Editing a nanobody against a DUF1653 domain-containing protein

The target was a DUF1653 domain-containing protein from Gammaproteobacteria.

Target sequence: MAIKTGFYRHYKGPFYQVLALAHHSETNEELVLYRALYGDFGLWVRPLDMFVSNVEVAGELVPRFSFVSEQAPAELPELPQLPF

Starting nanobody, numbered sequentially rather than by an antibody scheme: AVQLQASGGGFVQPGGSLRLSCAASGFTFSDYLMGWFRQAPGKEREFVSAISSSGGSTYYADSVKGRFTISRDNSKNTVYLQMNSLRAEDTATYYCARGDQDLLGLVTDLSFYDVWGQGTQVTVSS

This is the structural model for those sequences.
Amino acid sequence: MAIKTGFYRHYKGPFYQVLALAHHSETNEELVLYRALYGDFGLWVRPLDMFVSNVEVAGELVPRFSFVSEQAPAELPELPQLPF
Amino acid sequence: AVQLQASGGGFVQPGGSLRLSCAASGFTFSDYLMGWFRQAPGKEREFVSAISSSGGSTYYADSVKGRFTISRDNSKNTVYLQMNSLRAEDTATYYCARGDQDLLGLVTDLSFYDVWGQGTQVTVSS
């Protein structure tokens, strides 16, 4: 299962940038590498199955993270340079 | 109904200890990050501590790091705050709150916690 790199929005509003899909070297679990586009712009990983899952909001299933665009959305501030 | 019930507050002398508990009901507790905030009279509510849904990651405000320990027991739907070496500036109403395991970069931002307990009073005074 692949994931599209680019800009995503969490269903509660914050934006993230998906940078890559990685594998846990010991378990082979697929992990999404992504960056928060707020605060200290931290790098995070999450299991692919959780990242692409739906959540229940007021009785409705909505995507946990929705793809927005391949380029940075205009509403975001200038992003710091990635360390790689 | 989604509810959080904080308890365990009280009066304690400086240097003393208290353990707060927050019992959750009405939702799948093990899916959520949980946080503790506090509010002293005349001040804004501030972040104290948070714990990831599995308990694998913990977060602390600098002012409490090394003195407070957050933990959780998902079988009892309860999050705890062990408060040691208490100081007068720790006097506040302590609130537990349900956060979001997806928003770990925002654990200190109270606007991203969607369920709040009524709070429990901690008073540290000689």

All structures and binding outcomes described here were predicted by computation, and none came from an experiment.

The first step was D114Q, in the binder's CDR3 loop, where the aspartate formed a salt bridge with target K12. Predicted affinity fell, and the variant had no reliable bound position. Glutamine can form hydrogen bonds but carries no charge, so the likely cost was the lost attraction to the lysine.

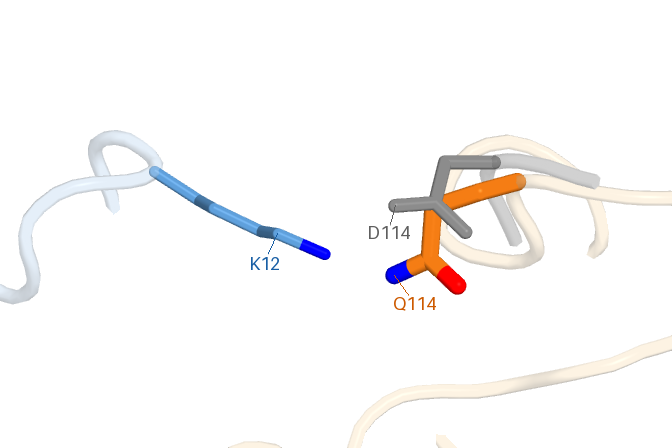
D114Q beside target K12, with the old side chain in gray, the new one in orange and the target's residues in blue. Only one of the repeated predictions is pictured each time, with dashes for its possible hydrogen bonds; a bond that most other predictions lack is treated as absent in the text.

Step two made Q101D in the starting design, at a CDR3 glutamine that only grazed target R46. The edit was computed to be unfavorable. An acid beside an arginine might have formed a salt bridge, but the modelled complex was too uncertain to show one or to explain the loss.

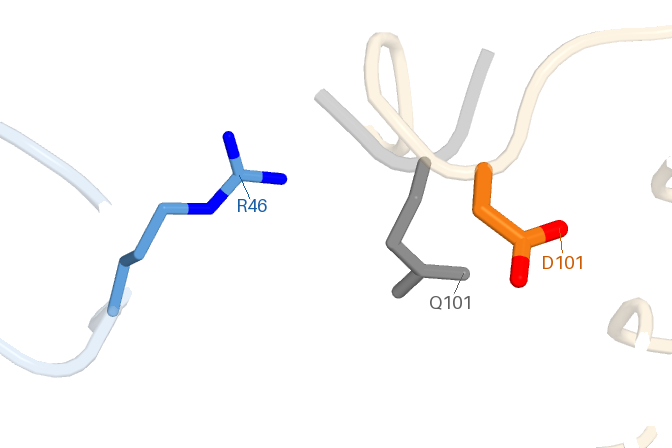
Q101D beside target R46.

Next came D100Y, replacing another CDR3 aspartate that paired with target K12. This was predicted to diminish binding. The tyrosine could not be placed with confidence, and either the missing charge or the bulk of the ring may have been responsible.

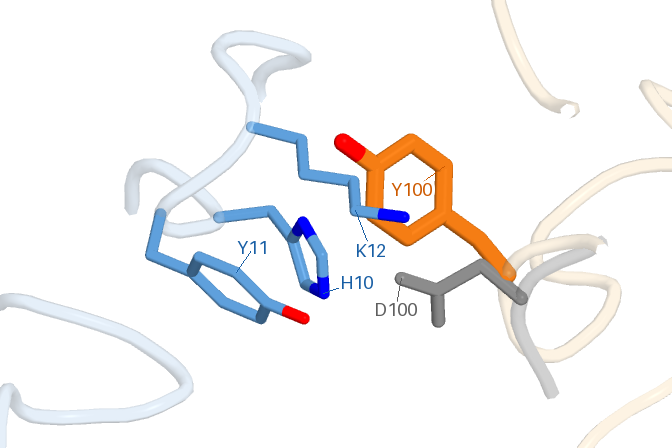
D100Y laid onto the earlier design's pose, with target H10, Y11 and K12.

Step four combined D102F, L104R and S111E in CDR3. Binder D102 had formed salt bridges with target R46 and R64, a hydrogen bond to H10 and a backbone hydrogen bond to Y16, while lying against H10, R64 and F65. Binder L104 rested on target W44, and S111 had no consistent partner. Together the edits were expected to hurt. No dependable pose emerged, and the loss could not be assigned to any one of them.

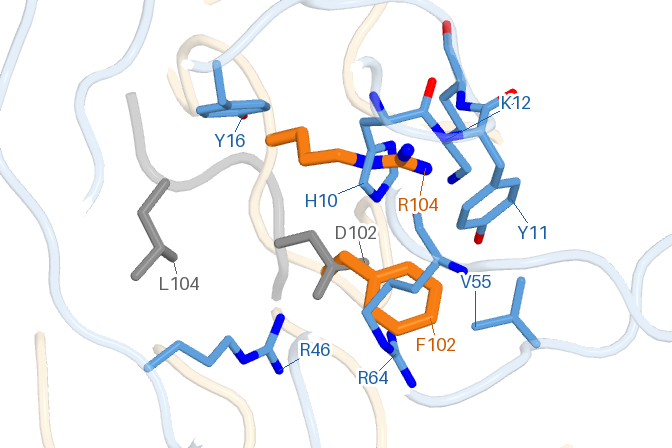
D102F and L104R laid onto the earlier design's pose, near target H10, Y16, R46 and R64.

Step five, Q101R, returned to the binder glutamine at the edge of target R46. Predicted affinity dropped, leaving the starting sequence as the best design so far. Repulsion between the arginines was plausible, though no trustworthy pose showed it. Since aspartate had also hurt here, charge alone could not explain both results.

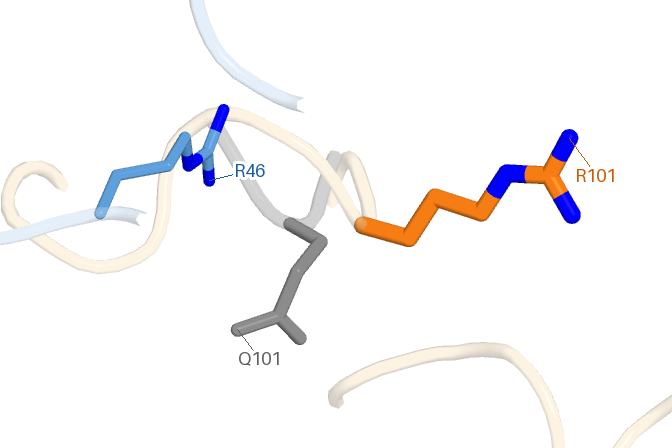
Q101R beside target R46.

Step six made D102A, L103I and L106Y. Along with the aspartate that bridged target R46 and R64, it changed two CDR3 leucines: L103, which lay against target H10, K12, P14 and Y16, and L106, which covered target P14 and Y38. The set was computed to be unfavorable and gave no clear binding geometry. Lost salt bridges or a poorer fit of either leucine's replacement could have accounted for it.

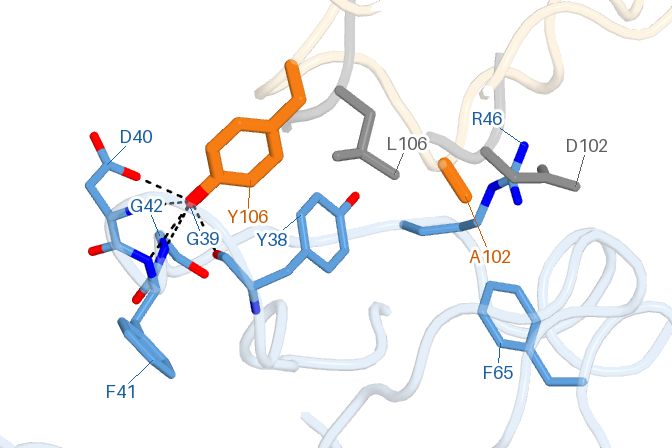
D102A and L106Y, with target residues including Y38, F41, R46 and F65.

Step seven brought together Q101D, D102F and L104R, replacing the glutamine that grazed target R46, the aspartate paired with target R46 and R64, and the leucine on target W44. Predicted affinity rose sharply, and all three edits were carried forward in the new best design so far.

Binder D101 now lay against target R46, making a salt bridge and a backbone hydrogen bond. F102 nestled among target Y34, R46, M50, F51, R64 and F65, with backbone hydrogen bonds to Y16 and Y38. Binder R104 leaned on target W44, although close to the like charge of R46. Elsewhere, binder D100 and D114 both released target K12. D100 instead paired with target R64 and pressed against H10, while binder S111 gained a backbone hydrogen bond to K12.

The likely explanation was cooperation: phenylalanine filled a largely aromatic pocket while the acids at 100 and 101 took over the arginines that D102 had held. Q101D had hurt alone, and the other two edits had hurt alongside S111E, so context evidently mattered, though S111E may have done harm of its own.

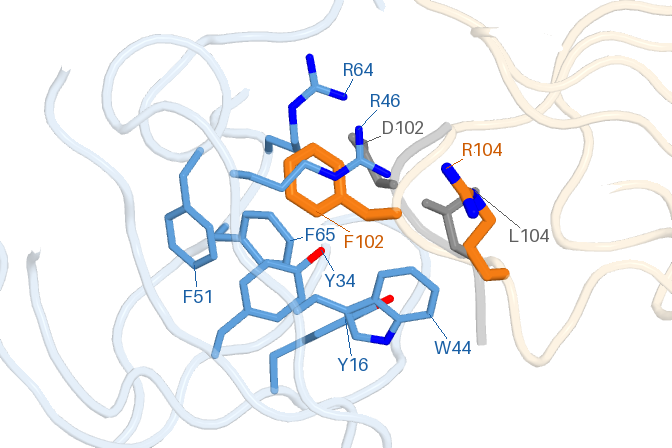
D102F and L104R among target Y16, Y34, W44, R46, F51, R64 and F65.

On this background, step eight tried F102I, G105V and S111Y in CDR3. F102 occupied the pocket, G105 brushed target Y38, and S111 made its backbone hydrogen bond to target K12. The combination was predicted to diminish binding greatly, and its pose was unresolved. Isoleucine may have filled the pocket less well than a flat ring, or the larger residues at 105 and 111 may have distorted the loop.

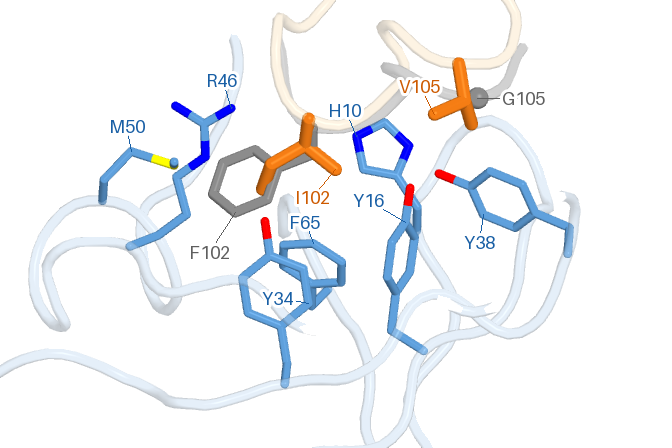
F102I and G105V, with target residues including Y34, Y38, M50 and F65.

Step nine made D100T, F102R and L106I. Binder D100 had been hydrogen-bonded to target H10 and paired with R64, F102 sat in the pocket, and L106 touched target P14 and Y38. Predicted affinity fell steeply, with no credible bound arrangement. Removing an acid and adding a positive charge near the target's arginines was a likely cause, but the edits were not separated.

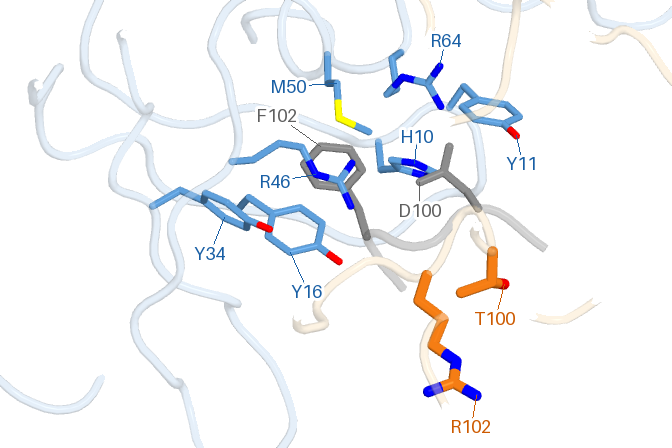
F102R and D100T, with target residues including H10, Y34, R46 and R64.

Step ten was D114E, at a binder aspartate that by now only skimmed target Y11. Predicted binding was essentially unchanged, and the edit was not kept. Glutamate made the same glancing contact, suggesting that this now peripheral position had room for a longer acid.

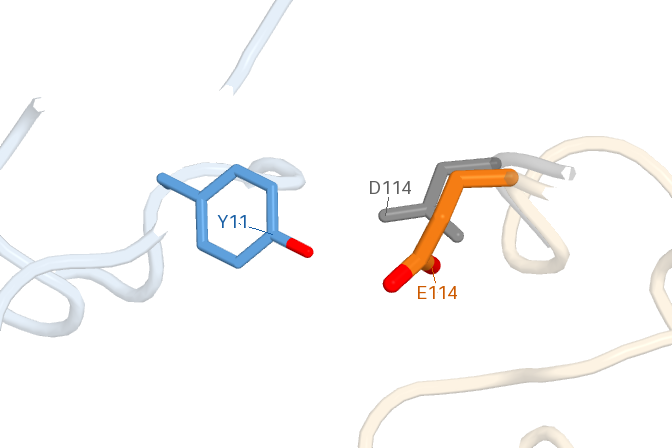
D114E beside target Y11.

In step eleven, F102N alone replaced the ring that lay among target Y34, M50, F51 and F65. It was computed to be strongly unfavorable. The asparagine had no well-defined placement, and a small polar amide would probably have left much of that hydrophobic surface uncovered.

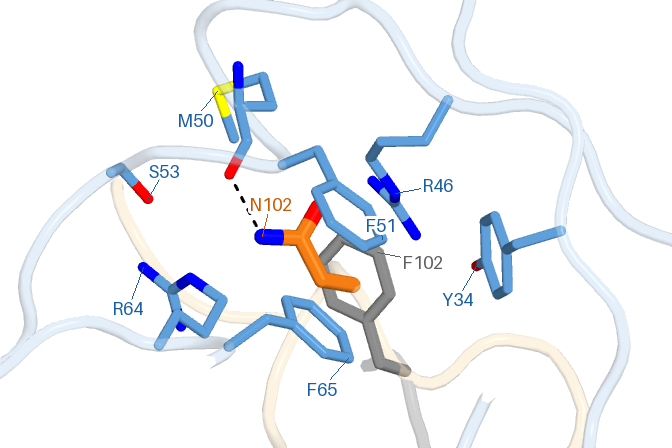
F102N, with target residues including Y34, M50, F51 and F65.

Step twelve tried D100Y again, now that the aspartate engaged target H10 and R64. The edit was expected to hurt badly, and the complex could not be modelled with confidence. Tyrosine had thus fared poorly in both backgrounds, consistent with a need for a compact acid facing this basic part of the target.

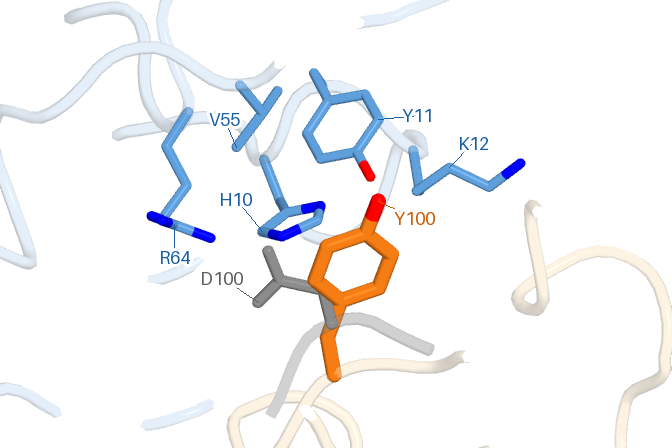
D100Y laid onto the earlier design's pose, with target H10, Y11, K12, V55 and R64.

Step thirteen, G105D, put a side chain on the binder glycine that brushed target Y38. Predicted affinity fell. Yet D105 settled against Y38, binder R98 gained a hydrogen bond to the backbone of target E56, and binder D100 met target Y11. These added contacts did not explain the loss. Perhaps the loop needed glycine's flexibility, or the carboxylate paid a price for shedding water.

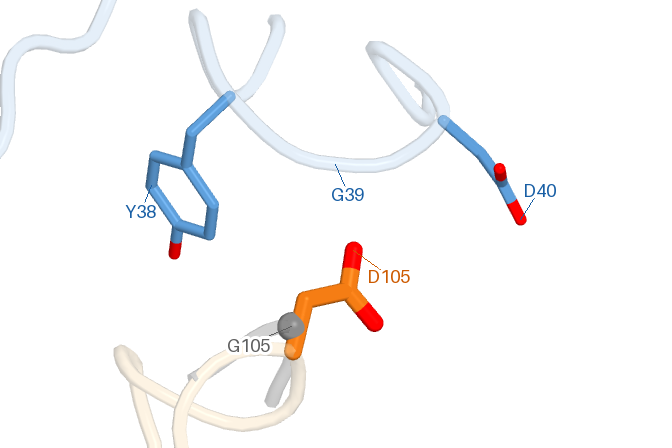
G105D beside target Y38, G39 and D40.

Step fourteen, F102D, exchanged the ring in the pocket for the original aspartate while keeping binder D101 and R104. The reversion was computed to be highly unfavorable and yielded no convincing pose. This isolated the phenylalanine as necessary to the predicted gain in this background. Aspartate presumably left the pocket underfilled, and consecutive acids at 100 to 102 may also have repelled one another.

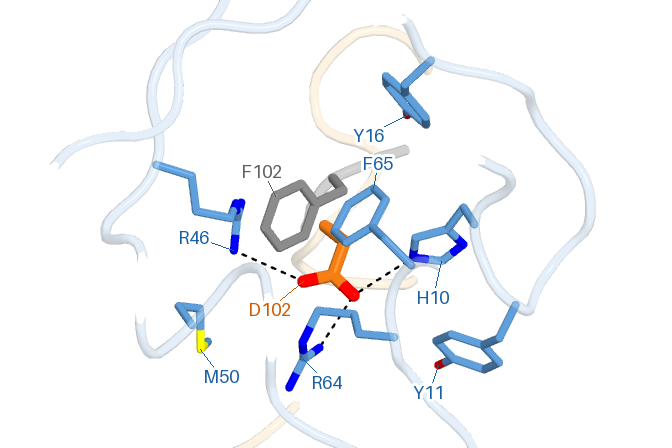
F102D, with target residues including H10, R46, M50, R64 and F65.

Step fifteen combined D31I in CDR1 with L103F and F112Q in CDR3. D31 had just reached target M50, L103 lay on target H10, K12 and P14, and F112 covered target K12 and P14. Predicted affinity fell a long way. I31 remained marginal, while F103 lost target P14 and Q112 lost target K12, each keeping its other contacts. Thinner packing over that patch was the likeliest cause, although no single edit could be blamed.

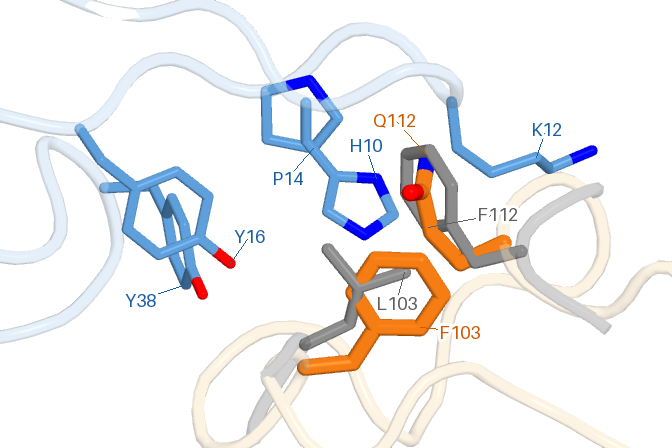
L103F and F112Q, with target H10, K12, P14, Y16 and Y38.

Step sixteen was R104Y, at the binder arginine that rested on target W44 near R46. It was predicted to diminish binding severely, and the tyrosine's position was left uncertain. Relieving the like-charge contact was evidently not enough. A rigid ring may have fitted poorly where the more flexible leucine and arginine had both been accommodated.

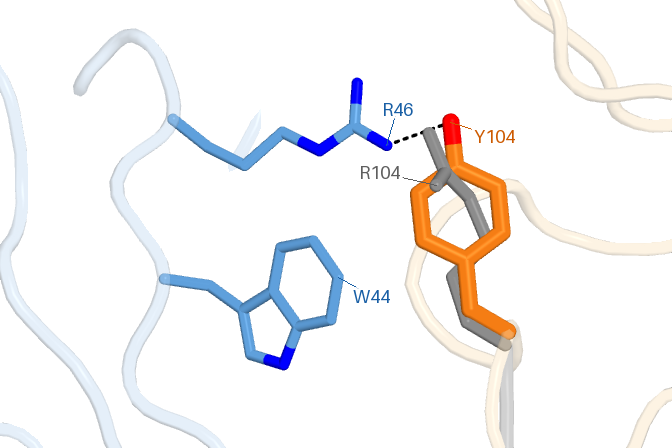
R104Y beside target W44 and R46.

Step seventeen, V107A, trimmed a CDR3 valine that had no persistent contact with the target. The edit was predicted to boost binding and was kept. Alanine made no lasting contact either, so the contacts did not explain the gain. A smaller side chain may simply have let the loop settle more easily.

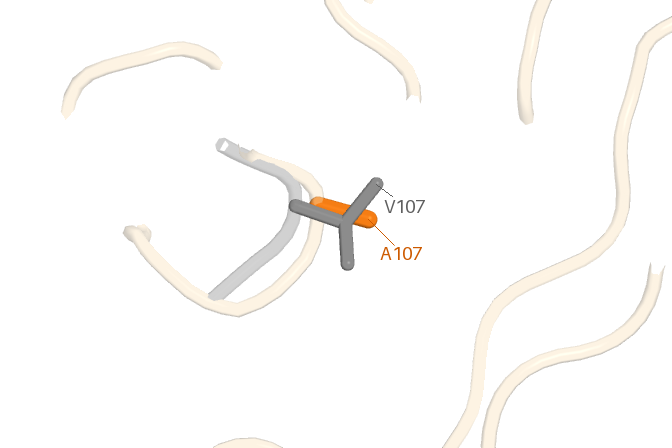
V107A, with no target residue near enough to be drawn.

The best design overall carried Q101D, D102F, L104R and V107A. Its predicted binding was far better than that of the starting nanobody, and its interface was modelled with moderate confidence.

Final sequence: AVQLQASGGGFVQPGGSLRLSCAASGFTFSDYLMGWFRQAPGKEREFVSAISSSGGSTYYADSVKGRFTISRDNSKNTVYLQMNSLRAEDTATYYCARGDDFLRGLATDLSFYDVWGQGTQVTVSS

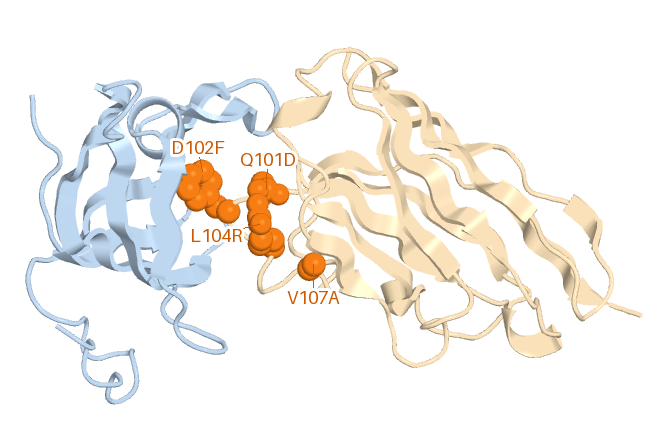
The whole final complex, with the target in pale blue, the binder in pale orange and the side chains that differ from the start as orange spheres.

For this target, the predictions favored an interface carried by CDR3 and centred on a phenylalanine at 102, seated among target Y34, M50, F51 and F65. They favored it together with aspartates at 100 and 101, paired with target R64 and R46 respectively. Around that core they preferred hydrophobic cover over target P14 and its neighbours from binder L103, L106 and F112, with S111 making a backbone hydrogen bond to target K12. Small residues suited the rest of the loop, glycine at 105 and alanine at 107, and either acid served at 114. Arginine at 104 was compatible with this arrangement, but it was never shown to help alone and no longer rested on target W44 in the final model.

The predictions argued against small or polar replacements for F102, tyrosine at 100 or 104, aspartate at 105, and combinations that thinned the packing over target K12 and P14. Above all, they favored filling the aromatic pocket and supplying acids for its flanking arginines in the same design.